Interviewer: The target is a 2OG-Fe(II) oxygenase from Pseudomonadota: MKCATRLSSRQCDEIIRTGEGFAPEAPTVVGENILSAHRVGHVRLLPDVAQTEPIYRLLWDVAADAANRHYGLAITGITRMPHYVEYHAGYGHFHWHNDYSHESQESPRKLTVIVQLSDGDDYDGGDLQVFNVAPEAMPRERGTIICLPSFVTHRVTPVSAGVRRIVVAWIAGPRLV

The starting design is a 68-residue minibinder: SREELIKKIKELYREIDDNYGYSVNQTEGMSKDVKDKVVDKALNKMSEKELKAILKQTEAFYEWLKNQ

In silico complex, binder last:
Amino acid sequence: MKCATRLSSRQCDEIIRTGEGFAPEAPTVVGENILSAHRVGHVRLLPDVAQTEPIYRLLWDVAADAANRHYGLAITGITRMPHYVEYHAGYGHFHWHNDYSHESQESPRKLTVIVQLSDGDDYDGGDLQVFNVAPEAMPRERGTIICLPSFVTHRVTPVSAGVRRIVVAWIAGPRLV
Amino acid sequence: SREELIKKIKELYREIDDNYGYSVNQTEGMSKDVKDKVVDKALNKMSEKELKAILKQTEAFYEWLKNQ
């Protein structure tokens, strides 16, 4: 589901600059691109600190609006550090999955929020495909924000040129009755 | 019943993964037993309404995969 909010190129550049300031997760052991068979991407965690506060505020505002307006869901917070992710040409992808997960907290994951930071014309492949009745490629215009119920099946197709940069966050809410 | 919904969803996830490859977040590369435990734990925190939505989505996806 495409959110009404859309970031400017300047906002996207600021988020990228912020994300690039954090250390990448688990270094490549030997050679490049040693991640799981289902996912190959470069991940940096975005802790809740002064530099990232605008990103956390954006993610919360977007999620709260989407939950209220489109999904009829209550939400309680961001369940883990948002990820700044780069999908690079030649290997970047994430096979069919959902973001549904158990948490040690009482509140399960409800929504996945994905912020498109790259200009869609600056890379090839790397489509976010969401399954409804068939795979549907989501808009790839820079600054687009996509909200999904976390149980919804999706994937990122292989990137064949350029780099796809995003921020992804996971939003918890109470159990439905 | 709620328990029947959970059982059906777990079976679907297992079959989809076995035949086509699929992951619930953070279970990539885990053994089938560990994956089943992670999924079971999470489903048991869901309402019946949520479980029905998950089942419907997962059934539709499996049917789509089988027709490709």
């Amino acid at each position: 589901m495409k959110c009404a909010t859309r970031l400017s190129s300047r906002q996207c550049d600021e988020i990228i600059r912020t994300g690039e300031g954090f250390a990448p997760e688990a270094p490549t052991v030997v050679g490049e691109n040693i991640l799981s068979a289902h996912r190959v991407g470069h991940v940096r965690l975005l802790p809740d600190v002064a530099q990232t506060e605008p990103i956390y505020r954006l993610l919360w505002d977007v999620a709260a609006d989407a939950a209220n307006r489109h999904y009829g869901l209550a939400i309680t917070g961001i369940t883990r550090m948002p990820h700044y992710v780069e999908y690079h040409a030649g290997y970047g992808h994430f096979h069919w999955h959902n973001d549904y997960s158990h948490e040690s907290q009482e509140s399960p994951r409800k929504l996945t929020v994905i912020v498109q930071l790259s200009d869609g014309d600056d890379y090839d492949g790397g489509d976010l495909q969401v399954f409804n009745v068939a795979p549907e490629a989501m808009p790839r215009e820079r600054g687009t924000i996509i909200c999904l119920p976390s149980f919804v099946t999706h994937r990122v197709t292989p990137v064949s040129a350029g780099v796809r940069r995003i921020v992804v966050a996971w939003i918890a809410g109470p159990r439905l009755v | 019943s709620r328990e029947e919904l959970i059982k059906k969803i777990k079976e679907l996830y297992r079959e989809i993964d076995d035949n086509y490859g699929y992951s619930v977040n953070q279970t990539e590369g885990m053994s089938k037993d560990v994956k089943d435990k992670v999924v079971d734990k999470a489903l048991n925190k869901m309402s019946e309404k949520e479980l029905k939505a998950i089942l419907k989505q997962t059934e539709a996806f499996y049917e789509w995969l089988k027709n490709q």

Where do they meet?

Designer: The binder's third helix lies against target residues Trp96, Phe131, Phe151 and Thr153. The loop after its first helix follows the target's backbone from His95 to Asn98, and its second helix meets the target's Tyr100 and His102. All structures and effects on binding here are computed predictions, not measurements.

Interviewer: What does valine in place of Trp64 do in the binder's third helix?

Designer: The tryptophan rests against the target's Trp96, Phe131, Ala134 and Pro135. Valine is predicted to weaken binding greatly, leaving no reliable placement for the binder. It is probably too short to cover that patch.

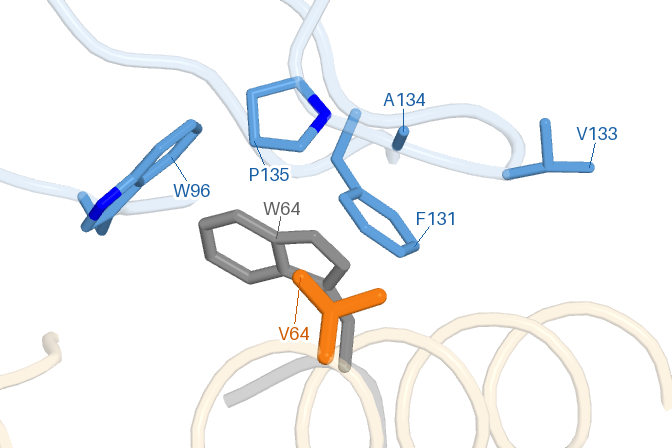
Valine (orange) in place of Trp64 (gray), with target residues including Trp96, Phe131 and Pro135 in blue. The close-ups each come from a single predicted structure, whose polar contacts are dashed; the discussion ignores those that don't recur across predictions.

Interviewer: And leucine in place of Gly21, in the first loop?

Designer: The glycine backbone hydrogen-bonds to the target's His95. This mutant is predicted to weaken binding. Leucine finds no lasting contact, and binder Tyr22 loses its packing against target Trp96 and His97. The loop may need glycine's flexibility.

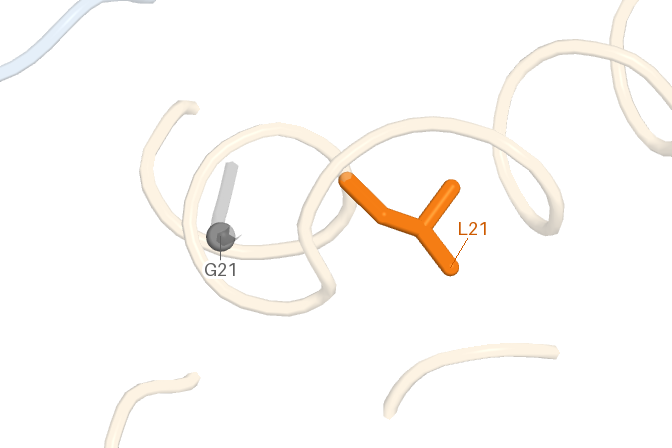
Leucine in place of Gly21, with the old binder overlaid on the new pose.

Interviewer: What about aspartate in place of Phe61, in the third helix?

Designer: The phenylalanine sits against target Trp96, Phe131 and Thr153. Much weaker binding is predicted, with no dependable bound arrangement. Burying a charge among aromatic rings is likely to be costly.

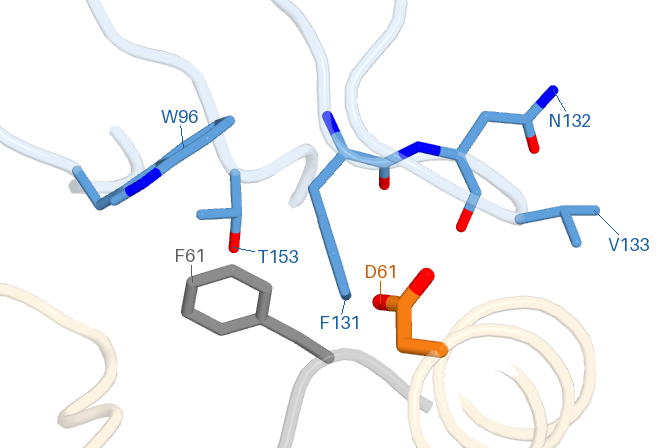
Aspartate in place of Phe61, near target Trp96, Phe131 and Thr153.

Interviewer: How does glutamine in place of Trp64 fare?

Designer: It replaces the ring spanning target Trp96, Phe131, Ala134 and Pro135, and is predicted to weaken binding sharply. The binder's position becomes uncertain. Like valine, glutamine lacks the broad, flat face this patch seems to suit.

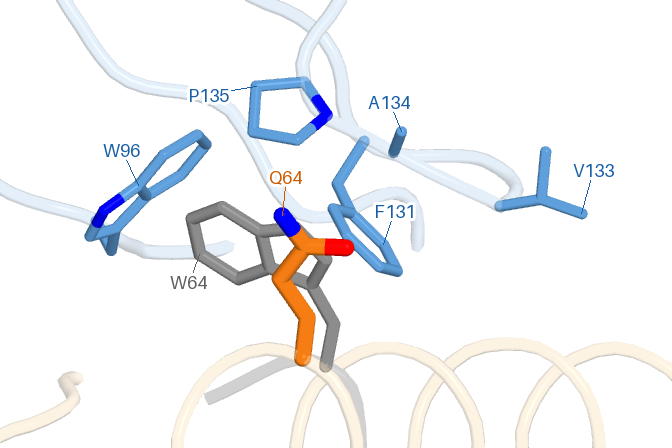
Glutamine in place of Trp64, near target Trp96, Phe131 and Pro135.

Interviewer: And arginine in place of Phe61?

Designer: The ring against target Trp96, Phe131 and Thr153 goes again, and predicted binding is far weaker. No trustworthy pose emerges. Either charge appears to be a poor match for this largely nonpolar spot.

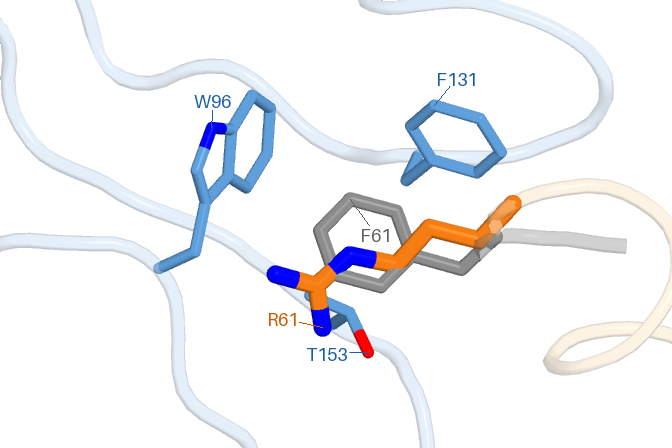
Arginine in place of Phe61, with target Trp96, Phe131 and Thr153.

Interviewer: What about asparagine in place of Phe61?

Designer: A neutral amide replaces the ring that touches those same three target residues. It too is predicted to weaken binding severely, with no clear placement. That suggests the loss of the ring's fit matters even without a charge.

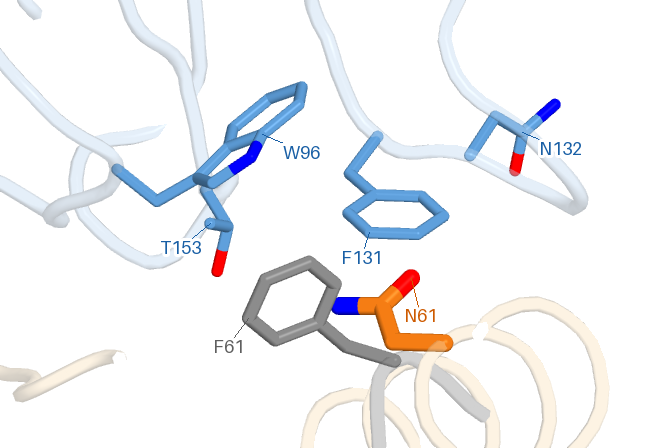
Asparagine in place of Phe61, near target Trp96, Phe131 and Thr153.

Interviewer: What happens with phenylalanine in place of Ile54?

Designer: This third-helix isoleucine touches the target's Phe151. Predicted binding is essentially unchanged, so isoleucine stays. The new ring meets the same partner, and either hydrophobic side chain seems adequate.

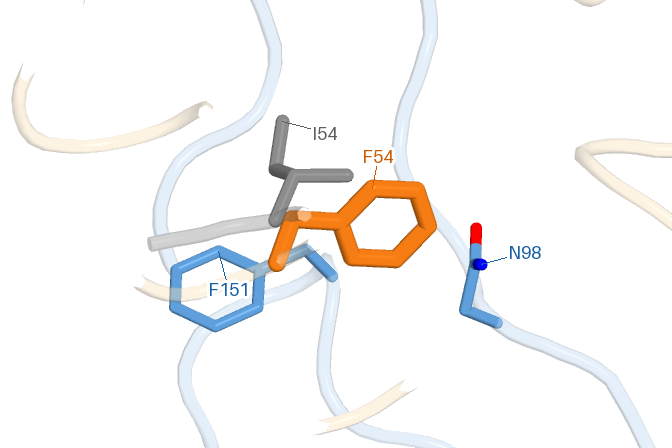
Phenylalanine in place of Ile54, with target Asn98 and Phe151.

Interviewer: How about methionine in place of Arg2, together with isoleucine in place of Tyr22?

Designer: Arg2, in the first helix, has no persistent target contact. Tyr22, in the loop, lies against target Trp96, His97 and Thr153 and hydrogen-bonds to Asn98 and Thr153. The pair is predicted to strengthen binding, making this the best design so far.

Met2 has no lasting contact either, and Ile22 keeps only target Trp96. Backbone pairing with target Asn98 moves from binder Ser23 and Asn25 to Val24. The loop may settle better this way, though neither substitution can be credited alone.

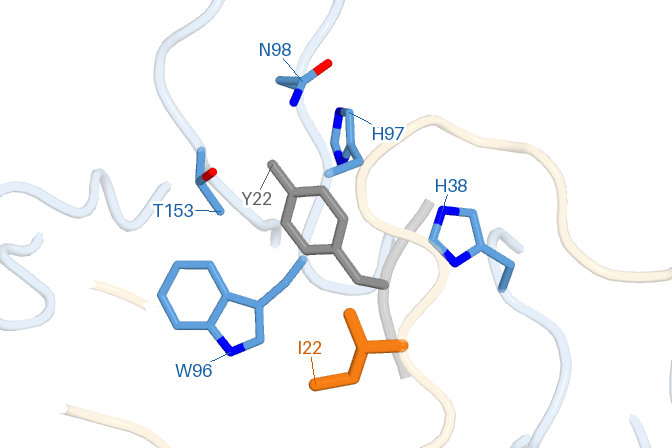
Isoleucine in place of Tyr22, near target Trp96, His97, Asn98 and Thr153.

Interviewer: On that background, what does asparagine in place of Gln57 do?

Designer: The glutamine, in the third helix, hydrogen-bonds to the target's Thr153 and Phe131 backbone. Stronger binding is predicted, and the substitution is carried forward. Asparagine keeps both bonds, adds one to the target's Thr153 backbone and nestles against Phe151. The shorter side chain probably positions its amide better.

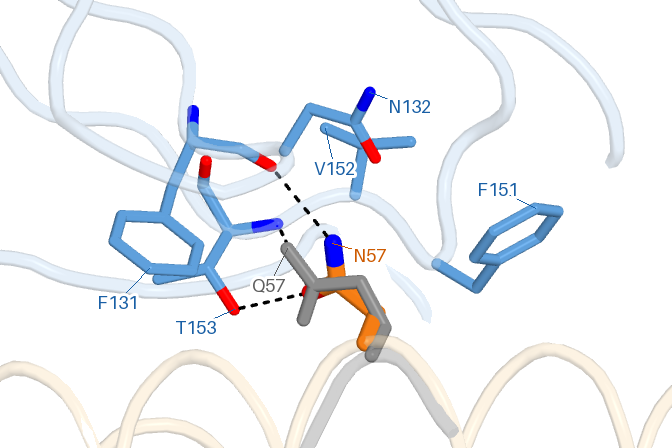
Asparagine in place of Gln57, near target Phe131, Phe151 and Thr153.

Interviewer: And leucine in place of Phe61?

Designer: Phenylalanine still contacts target Trp96, Phe131 and Thr153. Against the best design so far, leucine is predicted to weaken binding greatly. It reaches both aromatic residues but misses Thr153, so hydrophobicity alone seems insufficient.

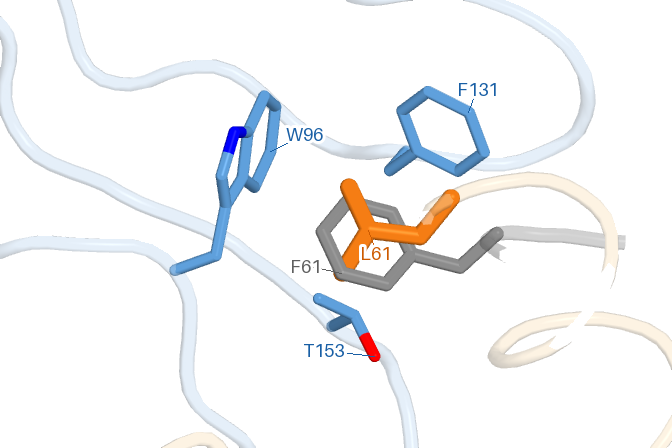
Leucine in place of Phe61, with target Trp96, Phe131 and Thr153.

Interviewer: What about tryptophan in place of Phe61?

Designer: This enlarges the ring touching those three target residues, and predicted binding weakens steeply. Tryptophan keeps all three partners, but the binder's loop loses packing against target His97 and its Val24 backbone bond to target Asn98. The extra bulk may disturb the neighboring interface.

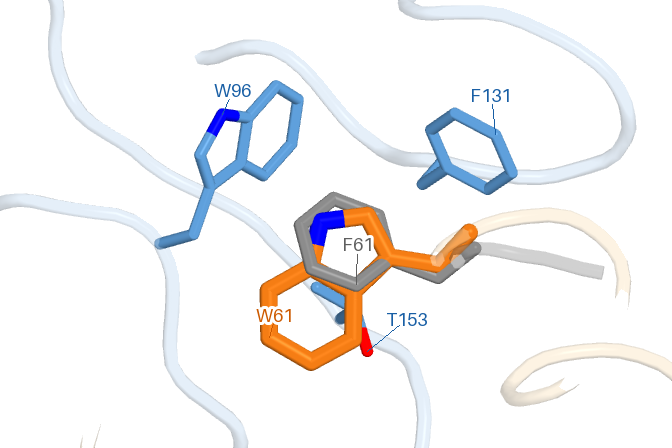
Tryptophan in place of Phe61, with target Trp96, Phe131 and Thr153.

Interviewer: In the second helix, what does arginine in place of Lys45 do?

Designer: Lysine hydrogen-bonds to the target backbone at Ser104 and Gln105. The mutant is predicted to leave binding about the same and is not kept. Arginine retains the bond to target Gln105, touches Pro108 and bonds through its backbone to Arg175, while binder Met46 loses its own bond to that residue. The exchanges may cancel.

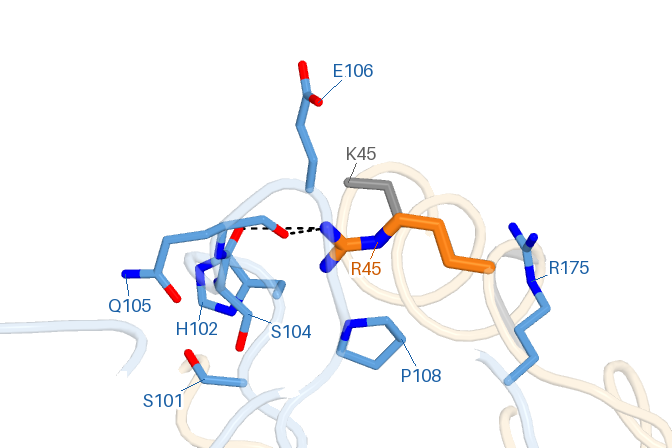
Arginine in place of Lys45, near target Ser104, Gln105, Pro108 and Arg175.

Interviewer: And tryptophan in place of Asn57, with tyrosine in place of Ala60?

Designer: Asn57 bonds to target Phe131 and Thr153 and touches Phe151; Ala60, a helical turn along, touches target Phe131. Together the substitutions are predicted to weaken binding drastically. Those contacts give way to tryptophan against target Asn132 and tyrosine against Val133. Lost hydrogen bonds or crowding could be responsible, and the two effects cannot be separated.

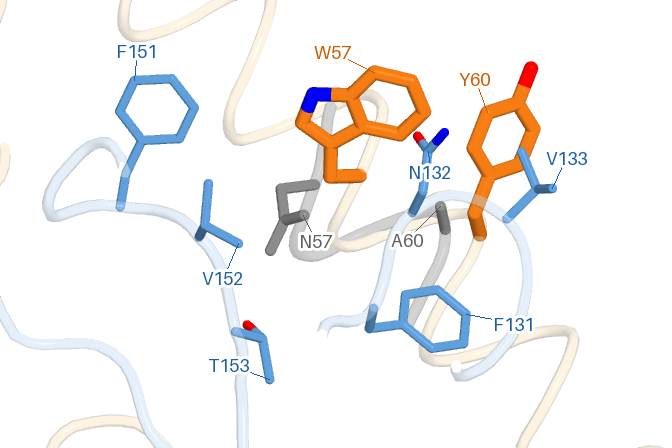
Tryptophan in place of Asn57 and tyrosine in place of Ala60, near target Phe131, Asn132, Val133 and Thr153.

Interviewer: What about glutamine in place of Asn25, with phenylalanine in place of Ala53?

Designer: Asn25, in the loop, only grazes target His102, while Ala53, in the third helix, meets target Phe151. The prediction is weaker binding. Glutamine bonds to target Asn98 and phenylalanine keeps the Phe151 contact, but binder Met46 loses its bond to target Arg175. These contacts do not clearly explain the decline or single out either substitution.

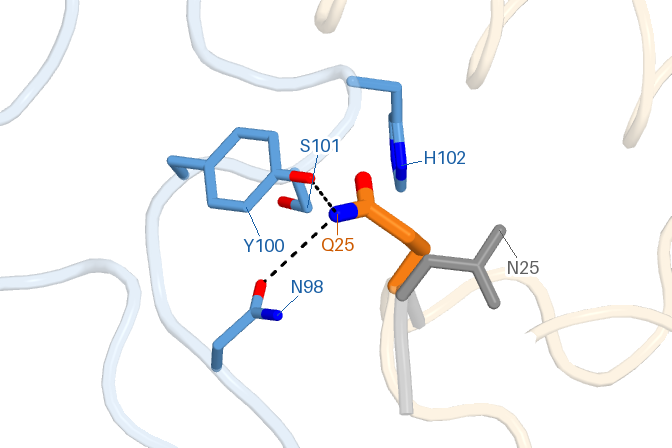
Glutamine in place of Asn25, with target Asn98, Tyr100, Ser101 and His102.

Interviewer: How does aspartate in place of Tyr13 fare?

Designer: This first-helix tyrosine hydrogen-bonds to target Asn98. The mutant is predicted to strengthen binding and becomes the best design so far. Aspartate merely brushes target Tyr100, but binder Ala42, Leu43 and Lys45 gain packing against target Ser101, Tyr100 and Pro108, respectively, while a few other contacts go. Removing the ring may let the second helix seat better.

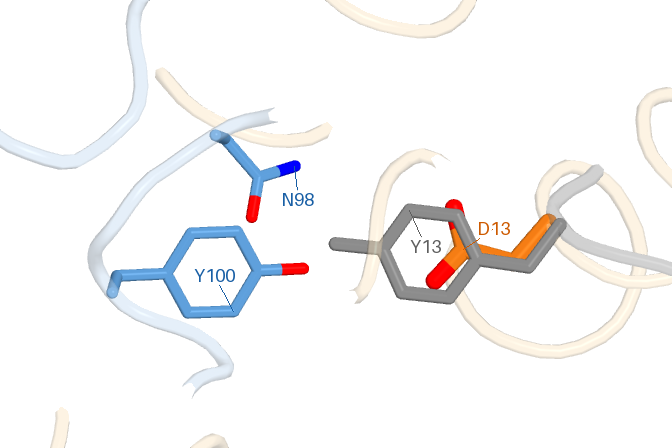
Aspartate in place of Tyr13, with target Asn98 and Tyr100.

Interviewer: And glutamate in place of Val24, with methionine in place of Phe61?

Designer: Val24 pairs its backbone with target Asn98, and Phe61 meets target Trp96, Phe131 and Thr153. Binding is predicted to weaken greatly. Those contacts all survive, and glutamate also touches target Thr153, though binder Asn25 loses its bond to target Ser101. A partly buried charge, the missing ring or both could be the cause.

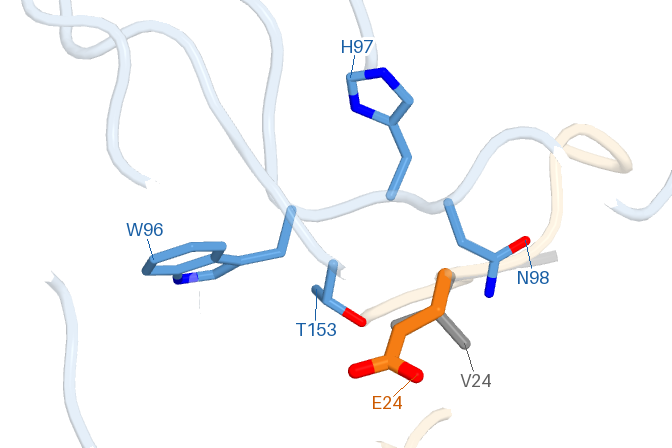
Glutamate in place of Val24, with target Trp96, His97, Asn98 and Thr153.

Interviewer: What does tyrosine in place of Gln26 do?

Designer: This loop glutamine lies against target His97 and hydrogen-bonds to Asp99 and the Asn98 backbone. Tyrosine is predicted to weaken binding. It contacts target His38 instead, and binder Glu28 loses its hold on that histidine. The ring probably cannot reproduce the amide's bonds.

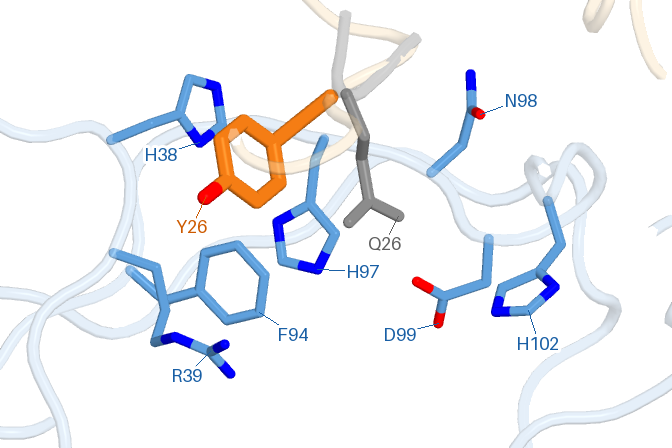
Tyrosine in place of Gln26, near target His38, His97, Asn98 and Asp99.

Interviewer: And tyrosine in place of Val24?

Designer: Valine's contact is its backbone pairing with target Asn98. Predicted binding weakens. Tyrosine keeps the pairing, presses against target His97, Asn98 and Thr153, and hydrogen-bonds to Thr153, while binder Ala60 loses contact with target Phe131. A longer side chain here may intrude on the third helix's site.

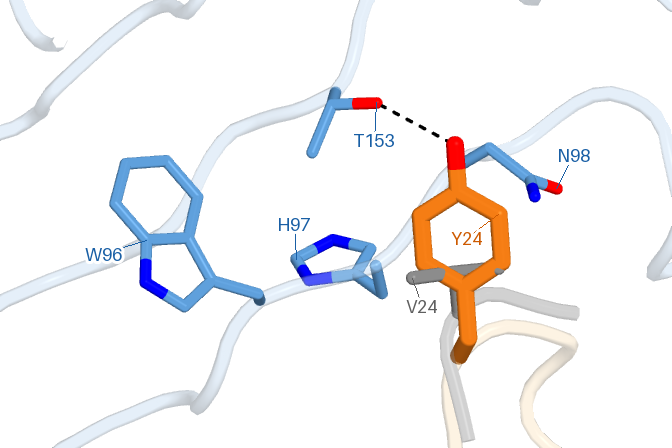
Tyrosine in place of Val24, with target Trp96, His97, Asn98 and Thr153.

Interviewer: Which design comes out best overall?

Designer: It carries methionine in place of Arg2, aspartate in place of Tyr13, isoleucine in place of Tyr22 and asparagine in place of Gln57. It is predicted to bind far more strongly than the starting design, with a confidently modelled interface.

Its sequence is: SMEELIKKIKELDREIDDNYGISVNQTEGMSKDVKDKVVDKALNKMSEKELKAILKNTEAFYEWLKNQ

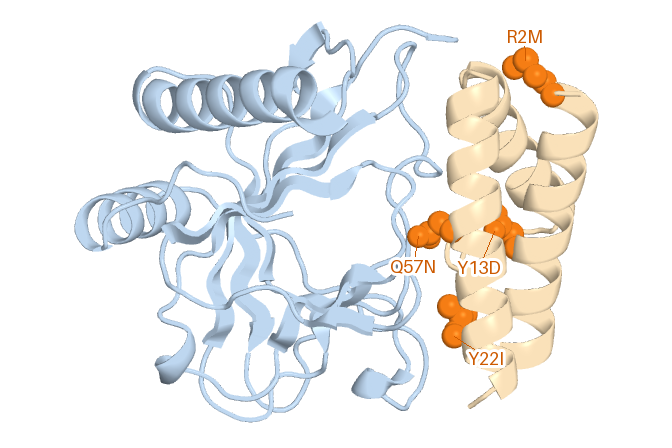
The whole final complex, with the target pale blue, the binder pale orange and side chains that differ from the start as orange spheres.

Interviewer: What does this target want from a binder?

Designer: The predictions favor a third helix closely fitted to the target's Trp96, Phe131, Phe151 and Thr153. On the binder, that means phenylalanine at 61, where charged, polar, aliphatic and larger aromatic replacements all fare far worse, and tryptophan's broad ring at 64. Position 57 does best with asparagine's short amide bonding to the target backbone, while 54 accepts isoleucine or phenylalanine.

In the binder's loop, they favor glycine at 21, compact valine at 24 pairing its backbone with target Asn98, and glutamine at 26 for its hydrogen bonds. Isoleucine at 22 is supported only alongside methionine at 2. In the first helix, aspartate is preferred to tyrosine at 13.

They argue against giving up either ring at 61 or 64, placing tyrosine at 24 or 26, or enlarging 57 and 60 together. An added contact seems worth little if it unsettles the neighboring helix or loop.